Target, a Rieske domain-containing protein: MKKIVVVLLMGMFIISCSSSDDNNNNNPYLLDPLVSLNLNLNLPEYNALKFPGSSIFITQQGVKGIVIYNVNNEIYTASELSDPNHTPSDCSSMSITGIIATCPCPDDDHEYDIVTGKHRTDETLYPIQQYRIERNGDNIFVSN

Starting design, a 65-residue minibinder: DEQRRLYYREPDRILRIIVRWASRMSRENALGHLEYNIEDGEEYGAPREYLEKLRELYRRVRRRQ

Predicted structure:
């Protein structure tokens, strides 16, 4: 009798399929628009991304746009430019200096690290929404 | 290739893009970025005036310390 109960409990765990959808976030402030980019690094618009520490801005996708940052020619980040800690507004498109994203809204002094996505001083705040990014040869692919 | 030659039909647009990115780079990265774009323009037939503007910008960035 007890052996049968243990087998049933193990069967329930197998049925519990938790599919992790890394494109979803729990941020109530931001929409999750479709992002799909293929950037040819040989073109003048994108070849700044061949240089570690450089970044470019893509204004056509995301909520407020996307900053793409070259960490070391292998690792890149793609970060949403809308401040993750309030509803998108005319002031909430973040500005980038080095690796620091700053919300220019007058009542907010939010700063984030664009490599980690984290708020610089308050871990209870939502991090930057980041997109999947990889480099393959001279092409960079960005998706959610 | 043919795609890159077509870019140089609009040299003023391309120059503005290159200048925008260079202005956000460290001195060393900006020099590399400008050199790359000068070489690409020479290879794919960019207009002479465009190349002269890039070379002048390269010299200006090099003089920074």
């Amino acid at each position: 009798m007890k052996k049968i109960v243990v087998v049933l409990l193990m069967g329930m765990f197998i049925i519990s399929c938790s599919s992790s959808d890394d494109n979803n976030n729990n941020n109530p402030y931001l929409l999750d628009p479709l992002v799909s980019l293929n950037l040819n690094l040989n073109l003048p618009e994108y070849n700044a991304l061949k240089f570690p520490g450089s970044s470019i801005f893509i204004t056509q996708q995301g909520v407020k746009g996307i900053v793409i940052y070259n960490v070391n020619n292998e690792i890149y980040t793609a970060s949403e430019l809308s401040d993750p800690n309030h509803t998108p507004s005319d002031c909430s498109s973040m500005s980038i200096t080095g690796i620091i994203a700053t919300c220019p809204c007058p009542d907010d002094d939010h700063e984030y690290d664009i490599v980690t996505g984290k708020h610089r001083t308050d871990e209870t705040l939502y991090p930057i929404q980041q997109y999947r990014i990889e480099r393959n040869g001279d092409n960079i692919f960005v998706s959610n | 290739d043919e795609q890159r030659r077509l870019y140089y039909r609009e040299p003023d647009r391309i120059l503005r893009i290159i200048v925008r990115w260079a202005s956000r780079m460290s001195r060393e990265n900006a020099l590399g970025h400008l050199e790359y774009n000068i070489e690409d323009g020479e290879e794919y037939g960019a207009p002479r005036e465009y190349l002269e503007k890039l070379r002048e910008l390269y010299r200006r960035v090099r003089r920074r310390q």

The site on the target comprises a loop from Asn42 to Glu45, a helical stretch bearing Asn47, Ala48 and Lys50, a loop bearing Phe51 and Pro52, and the strand residues Asn40 and Ser54 to Phe57. In the starting design, binder helix 1 lies against the first loop, helix 2 reaches from that loop to target Phe57, and helix 3 covers the helical stretch and target Phe51. All structures and changes in binding are computed, and none has been checked by experiment.

## Round 1: Y7S/I18V

Introduced into the binder, Y7S/I18V improves the predicted affinity. Binder Tyr7 rests on target Leu43, Pro44 and Glu45 and hydrogen-bonds to Glu45, whereas the small Ser7 touches only Pro44. In helix 2, Val18 only grazes the proline that Ile18 lay against. Binder Tyr8 now meets Pro44, Gln3 bonds to target Asn40, and Tyr36 shifts its hydrogen bond from target Asn42 to Lys50. Less bulk may let the binder settle differently around the loop, although neither substitution is tested alone. Both are carried forward.

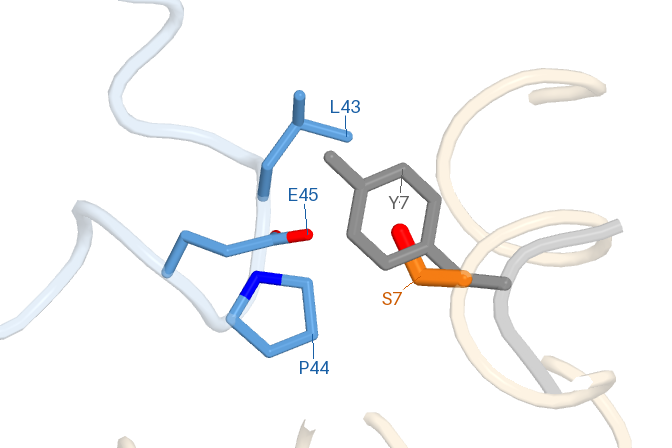
Y7S beside target Leu43, Pro44 and Glu45, with the old side chain in gray, the new one in orange and target residues in blue. Only one of the repeated predictions is pictured each time, with dashes for its possible hydrogen bonds; the discussion ignores those that don't recur across predictions.

## Round 2: H33V

The H33V variant's modelled grip on the target is tighter than before. In helix 3, Val33 gives up the histidine's hydrogen bond to target Asn47 but stays against Ala48 and Phe51, a nonpolar patch that plausibly suits valine better than a polar ring. Binder Arg24 also gains a bond to the backbone of target Ser55. Val33 joins the running best.

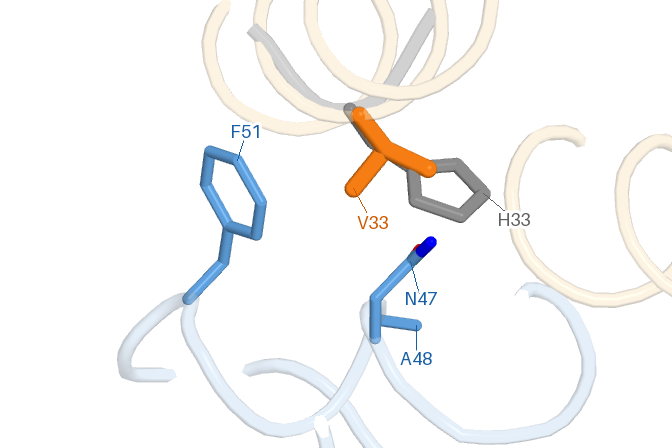
H33V with target Asn47, Ala48 and Phe51.

## Round 3: Q3I/I17F

The Q3I/I17F variant is predicted to bind far less strongly than the running best. Binder Ile3 trades the glutamine's hydrogen bond to target Asn40 for nonpolar contact with Leu43, while Phe17 lies against target Glu45 as Ile17 did. Further off, binder Arg24 loses its bonds to target Ser55, and Met25 leaves target Ala48. The lost polar contacts may explain the drop, but the two substitutions cannot be separated. Neither is kept.

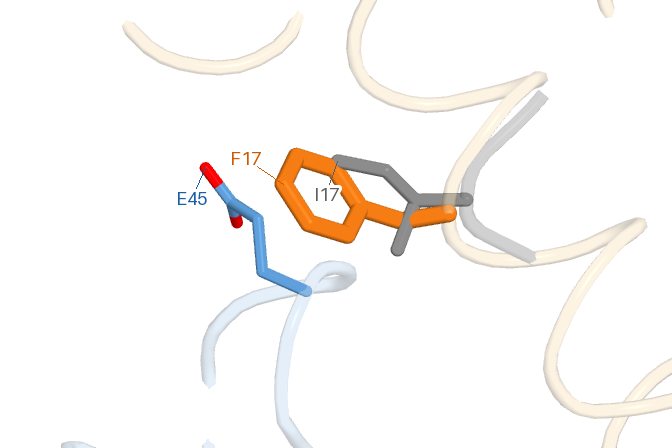
I17F with target Glu45.

## Round 4: I14V/Y36H

For the modelled complex, I14V/Y36H is a strongly affinity-reducing change. In the running best, binder Ile14 covers target Pro44 and Glu45, and Tyr36 lies along target Asn47 and Lys50, hydrogen-bonding to the lysine. Both replacements are smaller, but the variant cannot be placed reliably on the target, so no new contacts are available to explain the result. The pair is dropped.

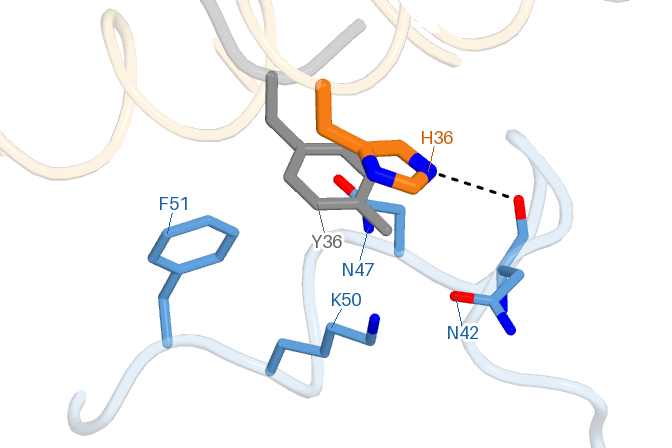
Y36H with target Asn42, Asn47, Lys50 and Phe51.

## Round 5: W21H

Introduced into helix 2, W21H compromises the predicted affinity. Binder Trp21 spans target Ala48, Ile56 and Phe57 and hydrogen-bonds to the Glu45 backbone. The smaller histidine ring reaches only Ala48 and Ile56, and binder Arg24 loses its bonds to target Ser55 and the Ile96 backbone. Either loss could contribute, and the running best is unchanged.

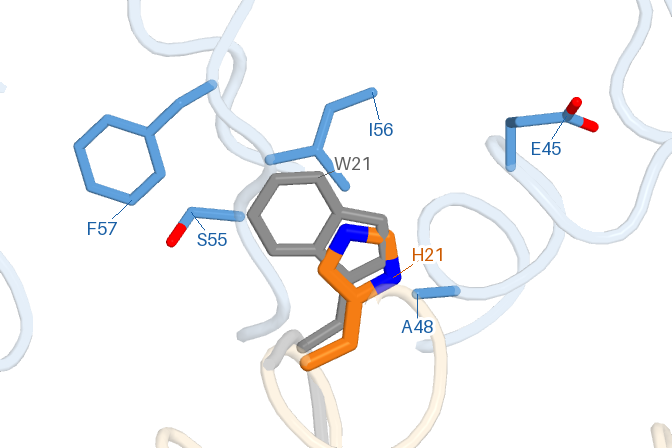
W21H with target Glu45, Ala48, Ser55, Ile56 and Phe57.

## Round 6: W21L/Y36W

The W21L/Y36W variant's computed grip is far looser than before. Binder Leu21 merely brushes target Pro44, Asn47 and Ala48, and its side chain cannot hydrogen-bond. Binder Trp36 contacts target Asn42, Asn47 and Lys50 but lacks the tyrosine's bond to Lys50. Helices 2 and 3 pick up some packing elsewhere, while Gln3, Arg4 and Ser7 in helix 1 lose contacts, suggesting that the binder shifts on the site. Neither substitution is retained.

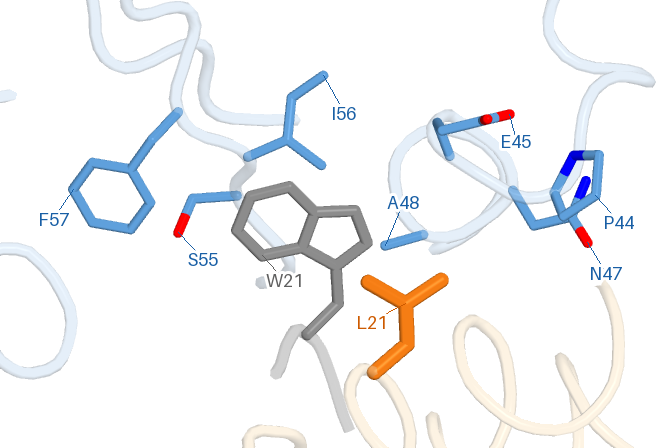
W21L with target Pro44, Glu45, Asn47, Ala48 and Ser55 to Phe57.

## Round 7: Y36V

The Y36V variant is expected to bind much less strongly than the running best. Binder Val36 touches target Asn47 and Phe51 but no longer reaches Lys50, and Arg24 loses its bonds to target Ser55. This single substitution suggests that the site benefits from the tyrosine's long ring and terminal hydroxyl. Tyr36 stays.

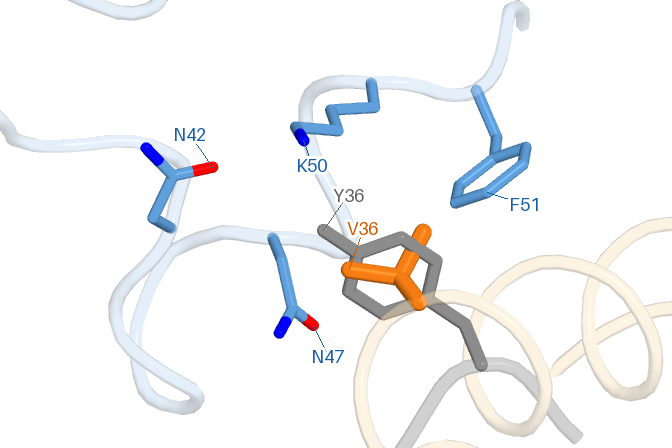
Y36V with target Asn42, Asn47, Lys50 and Phe51.

## Round 8: V18F/N29G

In the computed complex, V18F/N29G sharply reduces affinity. Despite its size, binder Phe18 makes only glancing contact with target Pro44. Gly29 loses the asparagine's hydrogen bond to the target Pro52 backbone and may also loosen helix 3. Binder Ser7 gains a bond to target Glu45, but Trp21 and Arg24 lose theirs to target Glu45 and Ser55, respectively. Either substitution could be responsible, and both are discarded.

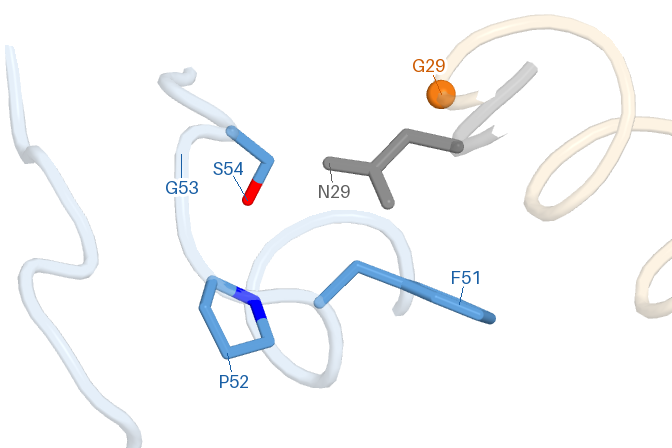
N29G with target Phe51, Pro52, Gly53 and Ser54.

## Round 9: N29T

Introduced alone, N29T lowers the predicted affinity. Binder Thr29 sits against target Ser54 and makes no bond to the Pro52 backbone, probably because its polar group has less reach than the asparagine amide. Binder Trp21 also loses target Phe57 and its bond to the Glu45 backbone, and new contacts around Glu45 apparently do not compensate. Asn29 remains.

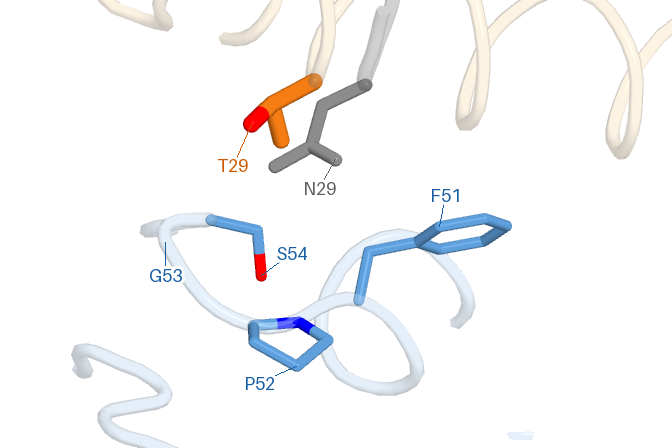
N29T with target Phe51, Pro52, Gly53 and Ser54.

## Round 10: R20E/W21H

The R20E/W21H variant's predicted grip is tighter than before. Binder Arg20 has no lasting contact with the target, and Glu20 only skims target Phe57. His21 again meets target Ala48 and Ile56, and binder Asn29 gains contact with target Phe51. As in round 5, binder Arg24 loses its bond to target Ile96, but here it keeps those to Ser55.

Because W21H alone is unfavorable on the same background, R20E accounts for the difference, at least alongside His21. The glutamate may steady Arg24, one helical turn away, through charge attraction, although this is an inference. Both substitutions enter the running best.

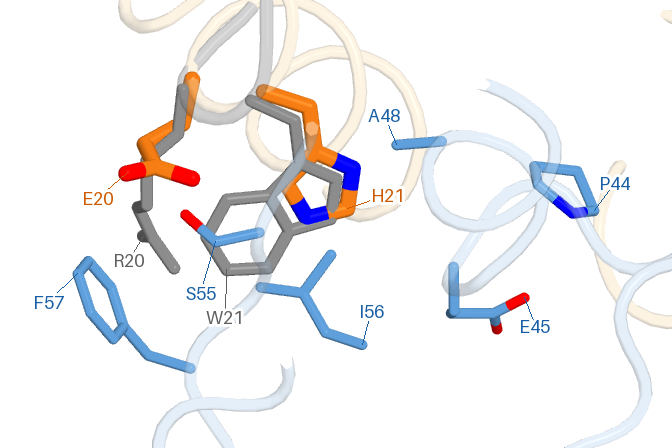
R20E/W21H with target Pro44, Glu45, Ala48 and Ser55 to Phe57.

## Round 11: L34A

The L34A variant is predicted to bind about as strongly as the running best. Neither leucine nor alanine at this helix 3 position engages the target consistently, which fits the neutral result. Binder Met25 gains contact with target Phe51 to no evident benefit, and Leu34 is kept.

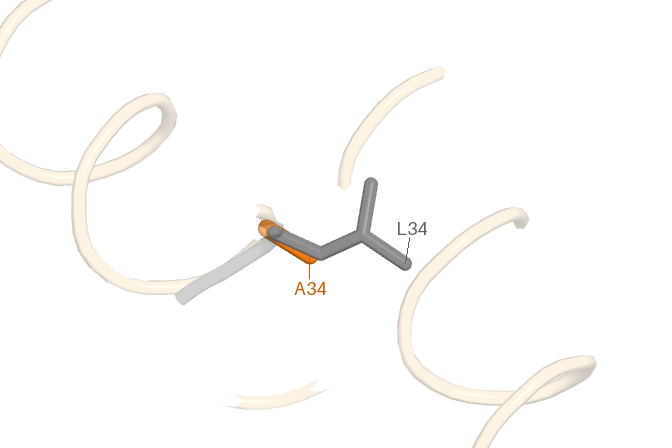
L34A, with no target residue near enough to be drawn.

## Round 12: E20P/Y36W

For the binder in complex with the target, E20P/Y36W is predicted to reduce affinity greatly. No dependable bound arrangement emerges, so any explanation rests on general chemistry. Proline at binder position 20 could distort helix 2, and Trp36 lacks the tyrosine hydroxyl suited to bonding with target Lys50. Neither is adopted.

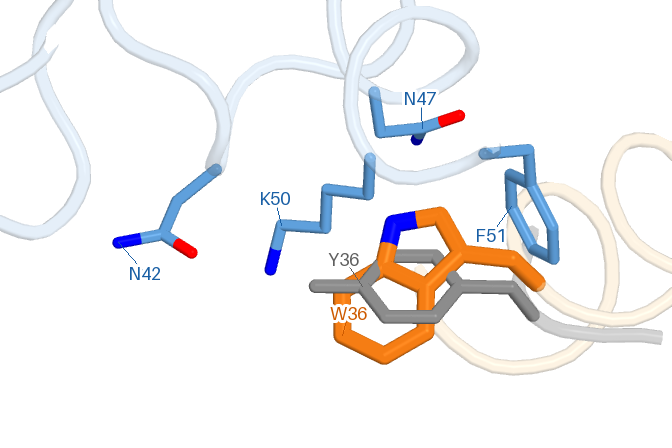
Y36W with target Asn42, Asn47, Lys50 and Phe51.

## Round 13: Y8I

Placed in helix 1, Y8I compromises the computed affinity. Binder Tyr8 rests on target Pro44, whereas Ile8 makes no persistent contact, and its neighbor Ser7 also leaves the proline. Aromatic rings stack well against proline, which may be why gains elsewhere, including a bond from binder Tyr36 to target Asn42, fall short. Tyr8 stays.

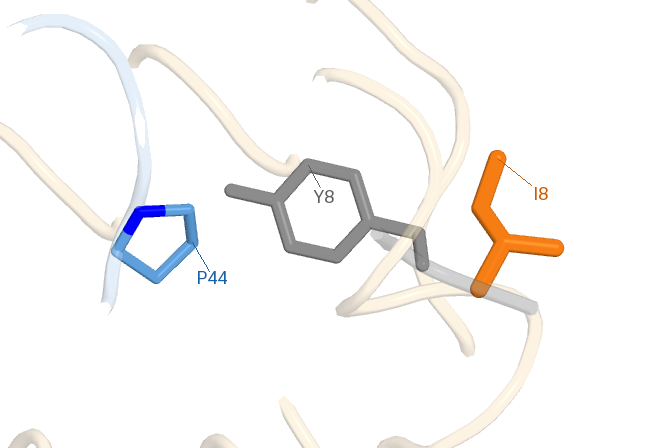
Y8I with target Pro44.

## Round 14: S7R/G32Y

The S7R/G32Y variant's modelled grip is looser than before. Binder Arg7 extends beyond the serine's contact with target Pro44 to reach Leu43 and form a salt bridge with Glu45. Tyr32 lies against target Phe51, which Gly32 scarcely reached. These added contacts do not explain the decline, but binder Gln3 loses its bond to target Asn40, which is also absent in the Tyr7 starting design. Bulk at position 7 may displace helix 1, although Tyr32 could equally be the cause. The pair is dropped.

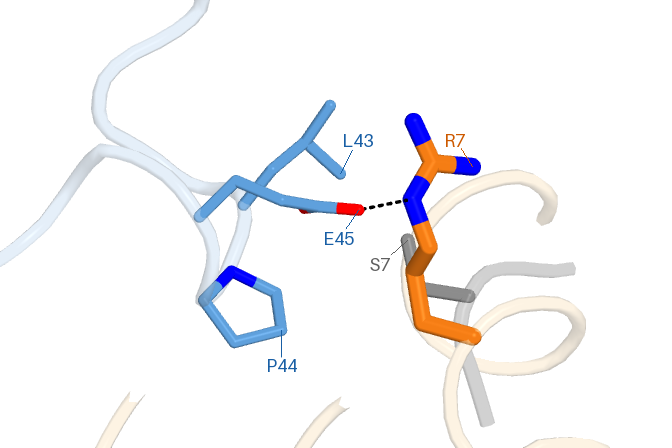
S7R with target Leu43, Pro44 and Glu45.

## Round 15: R4K/N37M

The R4K/N37M variant is computed to bind less strongly than the running best. Binder Lys4 hydrogen-bonds to the backbone of target Asn42, a residue Arg4 simply leans on, while Met37 replaces the asparagine's hydrogen bond to target Asn47 with packing alone. Among other shifts, binder Arg24 exchanges target Ser55 for the Ile96 backbone, and Met25 leaves target Ala48. The cost cannot be assigned to either substitution, and neither is kept.

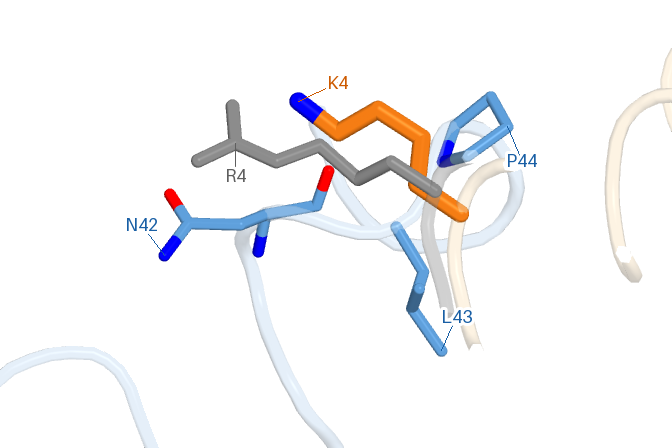
R4K with target Asn42, Leu43 and Pro44.

## Round 16: I14L

In the modelled complex, I14L is an affinity-reducing change. Binder Leu14 covers target Pro44 and Glu45 just as Ile14 does, while Ser7 loses the proline and Arg13 adds packing against the glutamate. The contacts explain little, though isoleucine's branching may fit this loop better. Ile14 is retained.

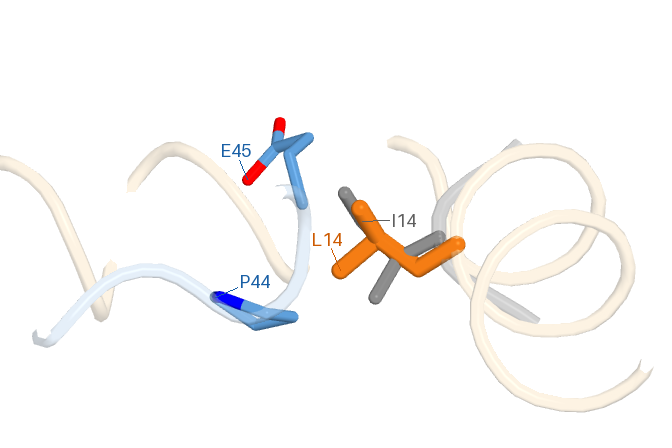
I14L with target Pro44 and Glu45.

## Round 17: R4K/R24K

Introduced together, R4K/R24K severely compromises the predicted affinity. Binder Lys4 preserves the contact with target Asn42, but Lys24 loses the arginine's hydrogen bonds to target Ser55 and hardly reaches Phe57. Binder Met25 gains contact with target Ser54. Since charge is conserved, the losses point to arginine's flat, hydrogen-bonding guanidinium group at position 24, although R24K is not tested alone. The variant is discarded.

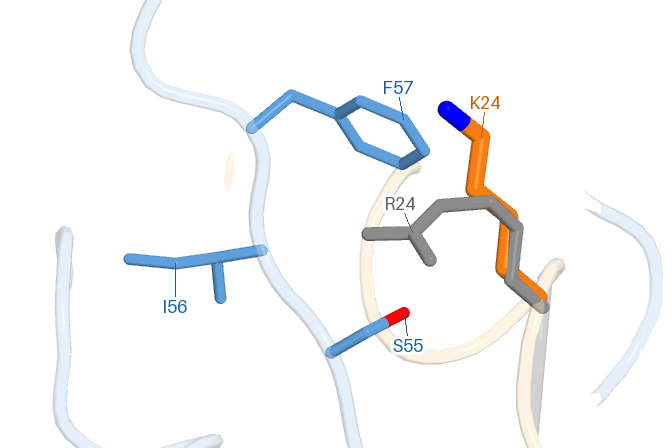
R24K with target Ser55, Ile56 and Phe57.

## The final design and its interface

The best design overall comes from round 10. It carries Y7S/I18V/R20E/W21H/H33V and is predicted to bind far better than the starting design, with a confidently modelled interface.

Final sequence: DEQRRLSYREPDRILRIVVEHASRMSRENALGVLEYNIEDGEEYGAPREYLEKLRELYRRVRRRQ

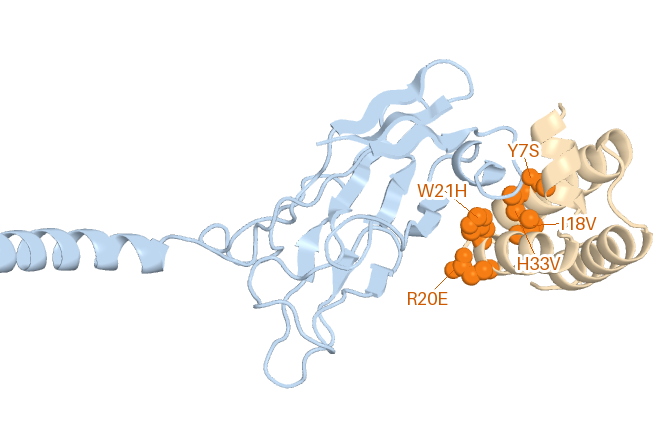
The whole final complex, with the target in pale blue, the binder in pale orange and side chains that differ from the start as orange spheres.

The predictions favor a binder that fits closely around target Pro44 and Glu45, with an aromatic residue at position 8, isoleucine at 14 and the smaller pair Ser7 and Val18. Binder Arg13 supplies a salt bridge to Glu45, and Ile17 adds packing. Over target Ala48 and Phe51, a compact nonpolar residue is favored at 33. Polar side chains of suitable reach surround these patches: binder Tyr36 bonds to target Lys50, Asn29 to the Pro52 backbone and Arg24 to Ser55, with less direct support for Gln3 at Asn40 and Asn37 at Asn47. Histidine at binder position 21 is favored only together with Glu20.

The predictions argue against shortening binder residue 29 or 36, removing the ring at 8 and substituting leucine at 14. From paired substitutions only, they also caution against lysine at 24, proline at 20 and added bulk at 7, 17, 18 or 32, even where it brings new contacts.